# Reading a Helical Minibinder Against RteC

Target, the RteC protein from Bacteroides (possibly one domain of it): MNNTIIIAQRAYDCTSVSVNNISRACKEIQEFFLHCNNITELCNSMDTPTICNVLSLLLAGNLSLVKDLSLGKRTELEDAFQILLSDILLNAKKCGIMAQRIGEMTARAKK

Starting binder, a 65-residue minibinder: RARSGFAALLEALLDLEELQEYIEEFRRNGASRRLLRRRRRIRRLARRFQAAERAYEAEQRRRRR

Predicted starting complex, target first:
Amino acid sequence: MNNTIIIAQRAYDCTSVSVNNISRACKEIQEFFLHCNNITELCNSMDTPTICNVLSLLLAGNLSLVKDLSLGKRTELEDAFQILLSDILLNAKKCGIMAQRIGEMTARAKK
Amino acid sequence: RARSGFAALLEALLDLEELQEYIEEFRRNGASRRLLRRRRRIRRLARRFQAAERAYEAEQRRRRR
Repeated sequence: MNNTIIIAQRAYDCTSVSVNNISRACKEIQEFFLHCNNITELCNSMDTPTICNVLSLLLAGNLSLVKDLSLGKRTELEDAFQILLSDILLNAKKCGIMAQRIGEMTARAKK
Repeated sequence: RARSGFAALLEALLDLEELQEYIEEFRRNGASRRLLRRRRRIRRLARRFQAAERAYEAEQRRRRR
């Protein structure tokens, strides 16, 4: 639905965040999400620099965007995080479905 | 220790790169010998994702009232 996010008057394409970027971002925030029930709680548990790190990892796979993202308002950063993580969770559902199909098909193979 | 479905789902994302590698190999080569050898691992990962997703969705429905 939404393929672009705006932070500090800059546009970032978020159409397809790579699986590698997702893994790196989740490792960065692992300590925070263990105590959270939803995206809003996760967002509130992190300070602004941490959110900037996570967004840069998701968008670029590294911390190259942190300087520019740090110019954004906290509310802009929170909104972007919610949009991106929501899309990631939806796409993860699709990956889980495909993995289940693969598991079923490999079980039918004899070896 | 019971963790939330949300936390479980995000923990499952840590394995997403491995899962994507299996999906890509299946698309390219079908039920290859490597995938057959790893079939229990693949099913375990898939079940973990599905269980976490169901728990998360159930939690969200309860909280929207």

Every structure and every binding effect described here is a computer prediction, and nothing has been measured in the laboratory.

## 1. R39→M

R39 sits on the binder's helix 2, where its long, charged side chain only grazes the target's T106. The mutation replaces it with methionine, which is uncharged and flexible. In the computational model, does R39→M tighten or loosen the complex with the target?

Result: Neither; predicted binding is about the same, and the starting design remains the running best.

M39 now rests against T106, A107 and K110 of the target. Elsewhere, binder residue R43 loses its contact with G103 and E11 loses L34. The likely reading is that the new contacts are offset by such small losses.

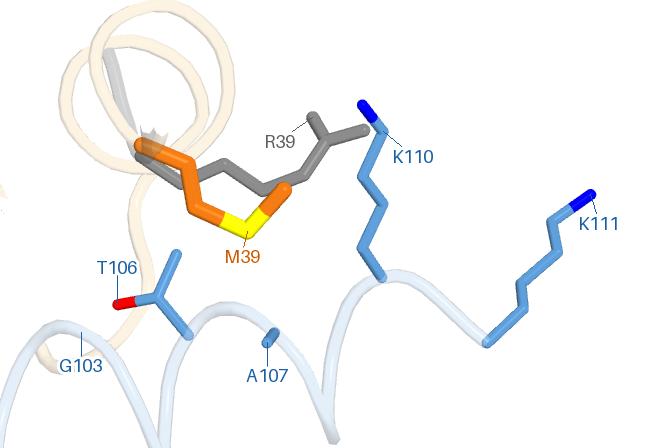
Close-up of R39→M, with the old side chain gray, the new one orange and the target's G103, T106, A107, K110 and K111 blue. Dashes in these pictures mark polar contacts in a single prediction; the description keeps to bonds found in a majority of the models.

## 2. F49→L

F49, on the binder's helix 2, lies against A92, a small residue on a target helix. Leucine is also hydrophobic, but smaller and not aromatic. Describe the predicted binding consequence of the F49→L variant.

Result: Improvement. The predicted gain is large, and this variant becomes the running best.

L49 still touches A92, so its own contact hardly changes. The neighbors on helix 1 do shift: L13 gains L89 and L16 gains A92, while L19 loses A99. A plausible inference is that a smaller side chain beside alanine lets the surrounding leucines settle closer to the target.

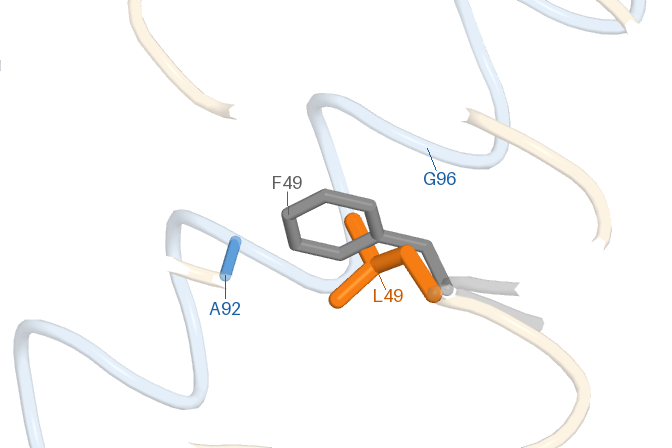
Close-up of F49→L, with the target's A92 and G96.

## 3. I23→V

I23 is on helix 1 of the binder and touches C95, M98, A99 and I102 of the target, a largely hydrophobic patch. Valine has the same character with one carbon fewer. Should I expect I23→V to leave predicted binding to the target intact, or change it?

Result: Leave it intact. The prediction is about level, and the running best, with L49, is kept.

V23 holds on to M98, A99 and I102 but no longer reaches C95. Since the side chain stays hydrophobic and most of its contacts survive, the small loss of bulk is probably tolerated.

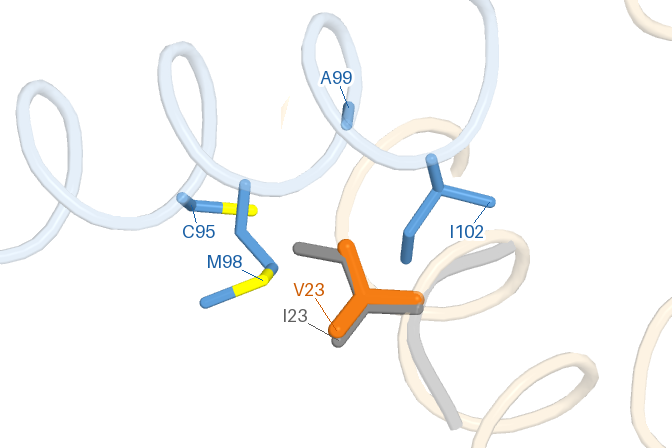
Close-up of I23→V, with the target's C95, M98, A99 and I102.

## 4. E17→L

E17 lies on helix 1 and contacts V19 of the target, with the polar N20 next door. Leucine removes the negative charge and offers only a greasy surface. In the computational model, does E17→L tighten or loosen the complex with the target?

Result: It loosens the complex. The variant is predicted to bind worse, and the running best stands.

L17 touches both V19 and N20, so the position itself loses no contact. The damage appears nearby, where the binder's L13 gives up I22, I88 and L89. Leucine also cannot hydrogen-bond with N20 through its side chain, which may add to the cost.

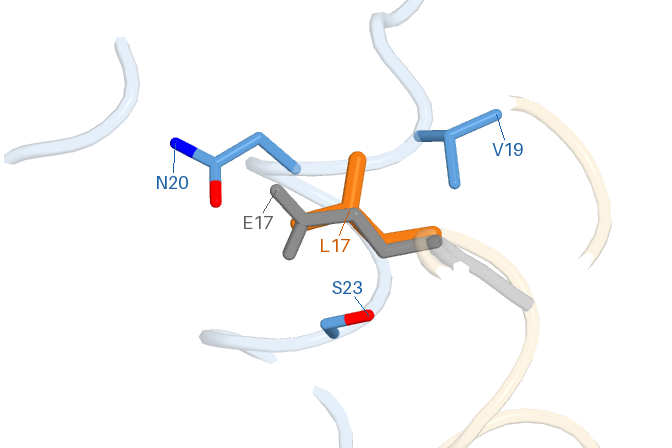
Close-up of E17→L, with the target's V19, N20 and S23.

## 5. F6→L

F6 stands near the start of helix 1 and covers five target residues: C36, N37, N38, I39 and L42. Leucine keeps the hydrophobic character but gives up the aromatic ring. Describe the predicted binding consequence of the F6→L variant.

Result: Decline. The model ranks it worse, and the running best is unchanged.

L6 keeps only N38. The binder's A7 also loses L34, and L13 loses L89. The simplest inference is size: leucine is too small to span the patch that phenylalanine covers.

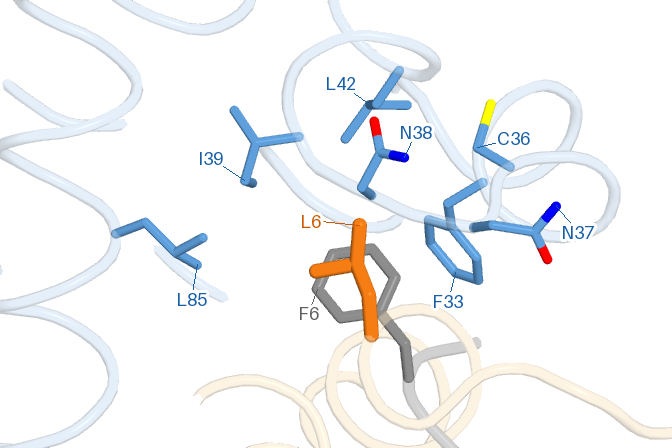
Close-up of F6→L, with the target's F33, C36, N37, N38, I39, L42 and L85.

## 6. Y56→F

Y56, on helix 2, only brushes the target's N37, N38, I39 and L89. Phenylalanine keeps the ring and drops the hydroxyl group. Should I expect Y56→F to leave predicted binding to the target intact, or change it?

Result: Change it, for the worse. The variant falls behind in the prediction, and the running best carries on.

F56 makes a firmer contact with L89, yet the binder's A7 and E11 both lose F33. The hydroxyl is the only group removed, so its polarity may matter near the two asparagines, but no hydrogen bond from it is seen and the contacts do not settle the question.

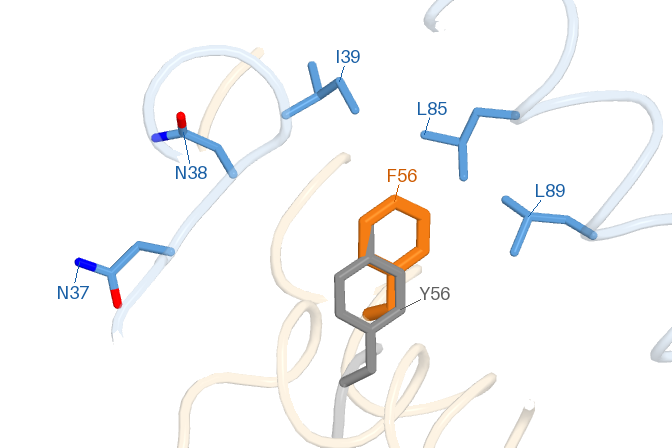
Close-up of Y56→F, with the target's N37, N38, I39, L85 and L89.

## 7. Y22→L

Y22 is on helix 1, where its aromatic ring lies on A99 and I102 of the target. Leucine is hydrophobic but shorter. In the computational model, does Y22→L tighten or loosen the complex with the target?

Result: It loosens the complex. Predicted binding is worse, and the running best stays in place.

L22 has no lasting contact with the target. Binder residues L19 and I42 pick up A99 and I102 respectively, but L13 loses I88 and L89. The shorter side chain probably cannot reach what the tyrosine ring covered.

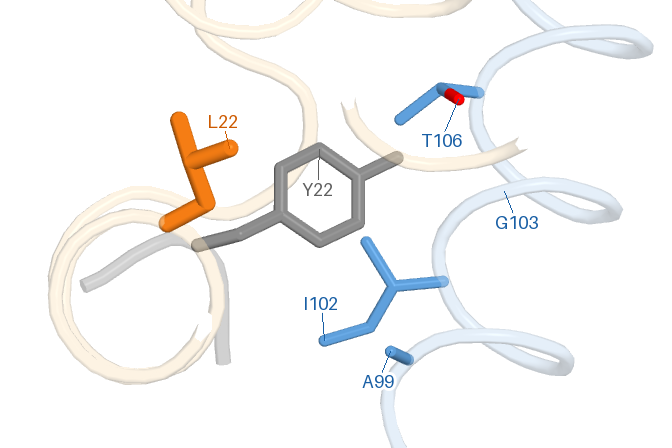
Close-up of Y22→L, with the target's A99, I102, G103 and T106.

## 8. F26→Y

F26, further along helix 1, touches the target's I102 and M105. Tyrosine has the same ring plus a hydroxyl group. Describe the predicted binding consequence of the F26→Y variant.

Result: None. The prediction is about the same, and the running best is retained.

Y26 touches the same two residues, I102 and M105. The shared aromatic ring likely does the work here, with the added hydroxyl neither helping nor hurting noticeably.

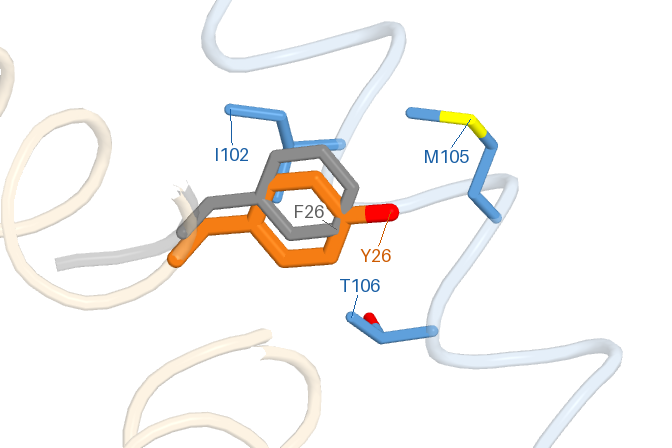
Close-up of F26→Y, with the target's I102, M105 and T106.

## 9. E17→R

This variant returns to E17, the helix 1 residue that touches V19 of the target. Arginine reverses the charge but stays polar, unlike the leucine tried earlier. Should I expect E17→R to leave predicted binding to the target intact, or change it?

Result: Leave it intact. The variant comes out about level, and E17 stays in the running best.

R17 keeps V19 and adds a hydrogen bond to N20. Together with the leucine result, this suggests that a polar side chain suits the position, while the sign of its charge matters little.

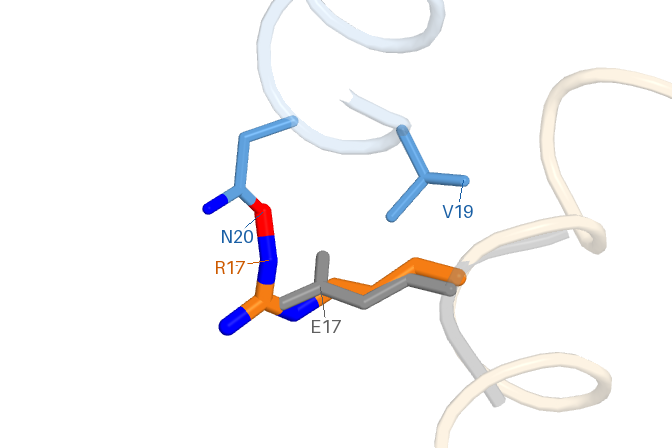
Close-up of E17→R, with the target's V19 and N20.

## 10. L14→R

L14 is on helix 1 and rests against S23 and K27 of the target. Arginine is longer and positively charged, and K27 is positive too. In the computational model, does L14→R tighten or loosen the complex with the target?

Result: Neither; predicted binding is about the same, and the running best keeps L14.

R14 leaves S23 and K27 and forms a hydrogen bond with the target's Q30 instead. One polar interaction seems to make up for the lost leucine contacts, which fits a stretch of target surface that is itself polar.

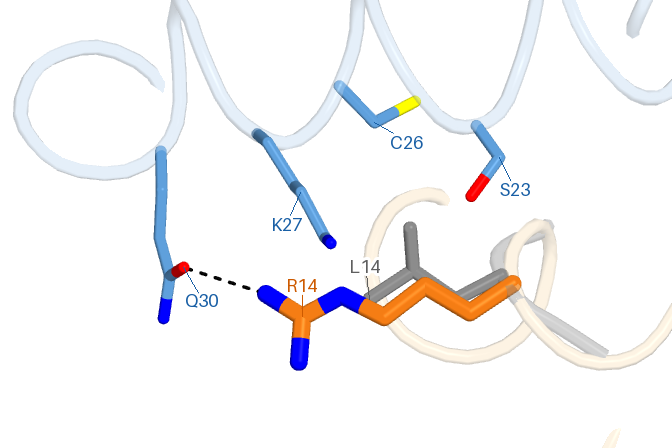
Close-up of L14→R, with the target's S23, C26, K27 and Q30.

## 11. F6→N

Position 6 comes up again, where F6 covers the target's C36, N37, N38, I39 and L42. Asparagine is small and polar, and can form hydrogen bonds. Describe the predicted binding consequence of the F6→N variant.

Result: Decline. It is predicted to bind worse, and the running best still has F6.

N6 touches F33, C36 and N38 and hydrogen-bonds to the backbone of C36 and N38. However, it loses I39 and L42, and the binder's S4 loses its own hydrogen bond to the backbone of C36. Polar bonds apparently do not replace the large hydrophobic ring, in line with the leucine result.

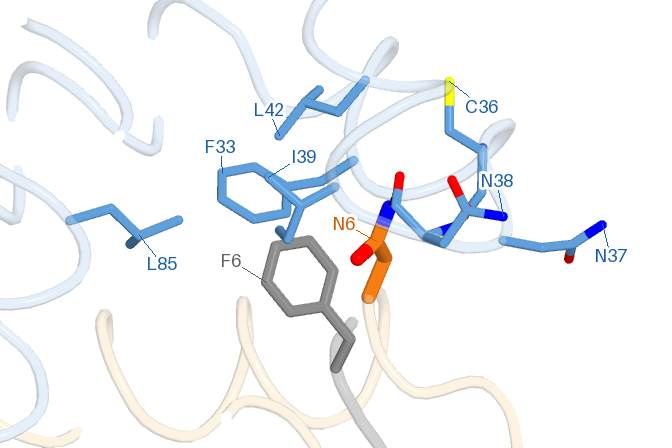
Close-up of F6→N, with the target's F33, C36, N37, N38, I39, L42 and L85.

## 12. R63→D

R63 is near the end of helix 2 and touches a single target residue, N37. Aspartate is shorter and carries the opposite charge. Should I expect R63→D to leave predicted binding to the target intact, or change it?

Result: Leave it intact. The prediction is about level, and the running best does not change.

D63 has no lasting contact with the target, and the binder's A7 and E11 lose F33. The single contact from R63 was probably worth little.

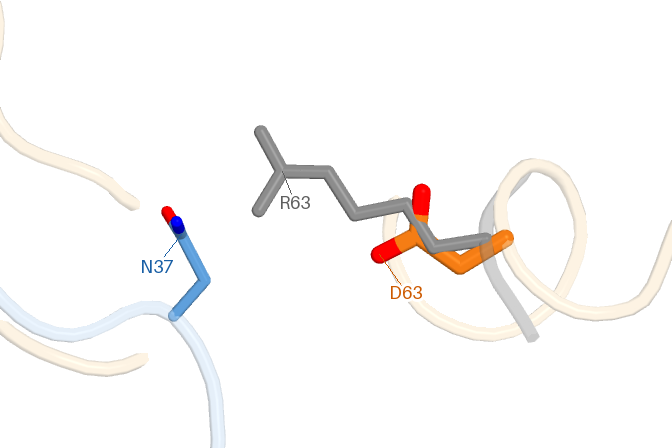
Close-up of R63→D, with the target's N37.

## 13. L16→M

L16, on helix 1, sits against V19, A92 and C95 of the target. Methionine is similar in size, hydrophobic and more flexible. In the computational model, does L16→M tighten or loosen the complex with the target?

Result: Neither; the two are predicted to bind about equally, and the running best keeps L16.

M16 retains V19 and A92 and lets go of C95, which the binder's L19 now touches. One hydrophobic side chain of this size probably serves as well as the other.

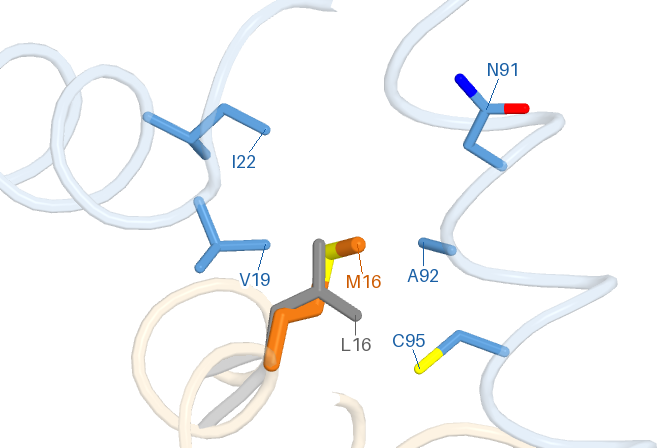
Close-up of L16→M, with the target's V19, I22, N91, A92 and C95.

## 14. L10→G

L10 is on helix 1 and contacts F33 of the target. Glycine has no side chain at all, and generally makes a helix less stable. Describe the predicted binding consequence of the L10→G variant.

Result: None. Predicted binding is about the same, and L10 stays in the running best.

The backbone of G10 hydrogen-bonds to the target's Q30, while the binder's F6 takes up contact with F33 and L14 reaches C26 and Q30. These gains may compensate for the missing leucine, though A7 and E11 lose F33.

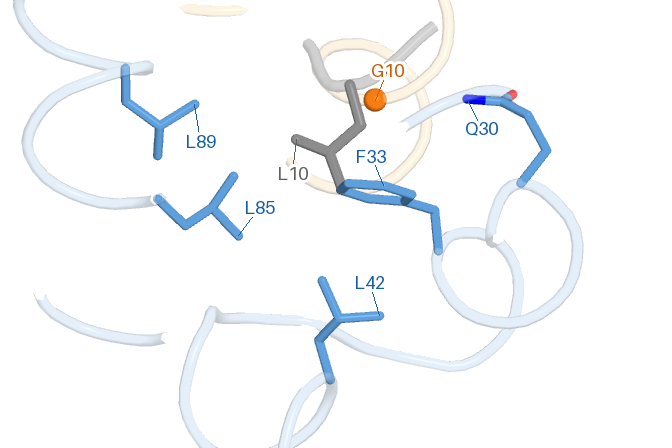
Close-up of L10→G, with the target's Q30, F33, L42, L85 and L89.

## 15. Q50→L

Q50 is on helix 2, next to L49, and makes only passing contact with G96, I97 and Q100 of the target. Leucine swaps its polar end for a hydrophobic one. Should I expect Q50→L to leave predicted binding to the target intact, or change it?

Result: Change it, for the better. The predicted gain is clear, and this variant, carrying both L49 and L50, becomes the running best.

L50 settles firmly against G96, I97 and Q100. A hydrophobic side chain likely suits I97 and the nonpolar surface around it better than glutamine does.

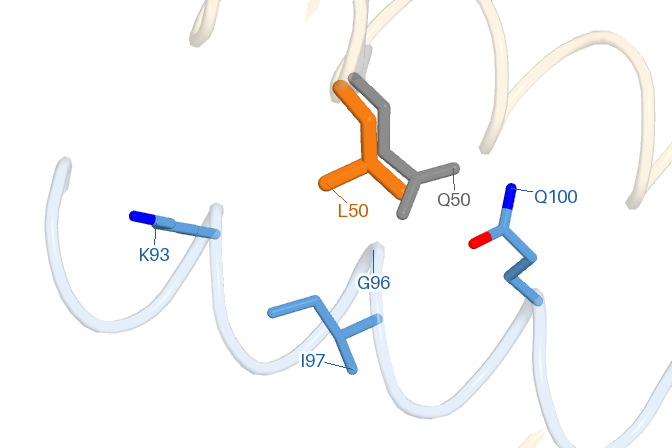
Close-up of Q50→L, with the target's K93, G96, I97 and Q100.

## 16. L36→R

L36 is on helix 2 and touches T106 of the target, with the lysines K110 and K111 not far away. Arginine brings a positive charge. In the computational model, does L36→R tighten or loosen the complex with the target?

Result: Neither; the prediction is about level, and the running best keeps L36.

R36 still touches T106, and the binder's Q60 gains a hydrogen bond to the backbone of N37. With the local contact kept, the added charge seems to be tolerated.

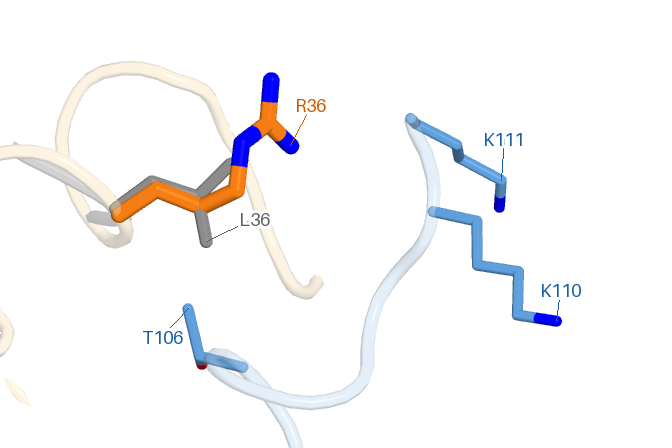
Close-up of L36→R, with the target's T106, K110 and K111.

## The overall best

The best design overall carries two mutations, F49→L and Q50→L, and is predicted to bind far better than the starting design: RARSGFAALLEALLDLEELQEYIEEFRRNGASRRLLRRRRRIRRLARRLLAAERAYEAEQRRRRR

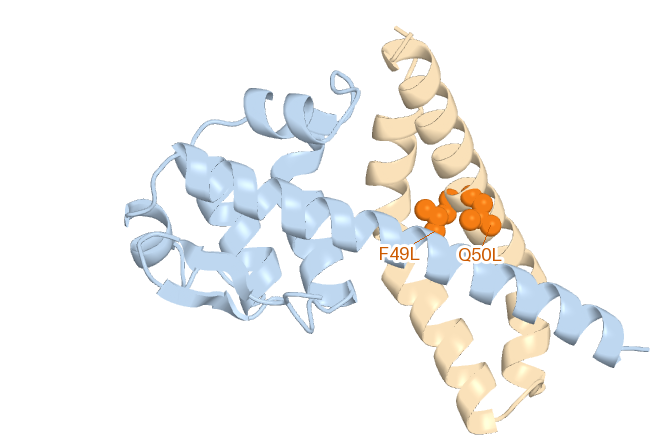
The whole final complex, with the target pale blue, the binder pale orange and the side chains that differ from the start shown as orange spheres.

## What this target wants from a binder

The predictions favor a hydrophobic face on helix 1, with aromatic rings at particular places. Position 6 wants phenylalanine over the target's C36 to L42 stretch, since both leucine and asparagine are predicted to be worse. Position 22 favors tyrosine over leucine, against A99 and I102. Position 26 accepts either phenylalanine or tyrosine. Positions 16 and 23 call for medium-sized hydrophobic side chains, but the exact one matters little.

On helix 2, leucine is favored at 49, beside A92, and at 50, against G96, I97 and Q100. Tyrosine is favored over phenylalanine at 56, for reasons the contacts leave open.

Polar groups have their place too. Position 17, near V19 and N20, accepts glutamate or arginine but not leucine. In the final model, E57 forms a salt bridge with the target's K93, and S4 hydrogen-bonds to the backbone of C36; neither was varied, so their value is only suggested.

Positions 10, 14, 36, 39 and 63 each tolerate the one change tried, which makes them reasonable places to adjust other properties. What the predictions advise against is shrinking the aromatic residues at 6 and 22, placing a greasy side chain at 17, and assuming that a new contact must mean tighter binding: M39, L17 and F56 all gain contacts without any predicted benefit.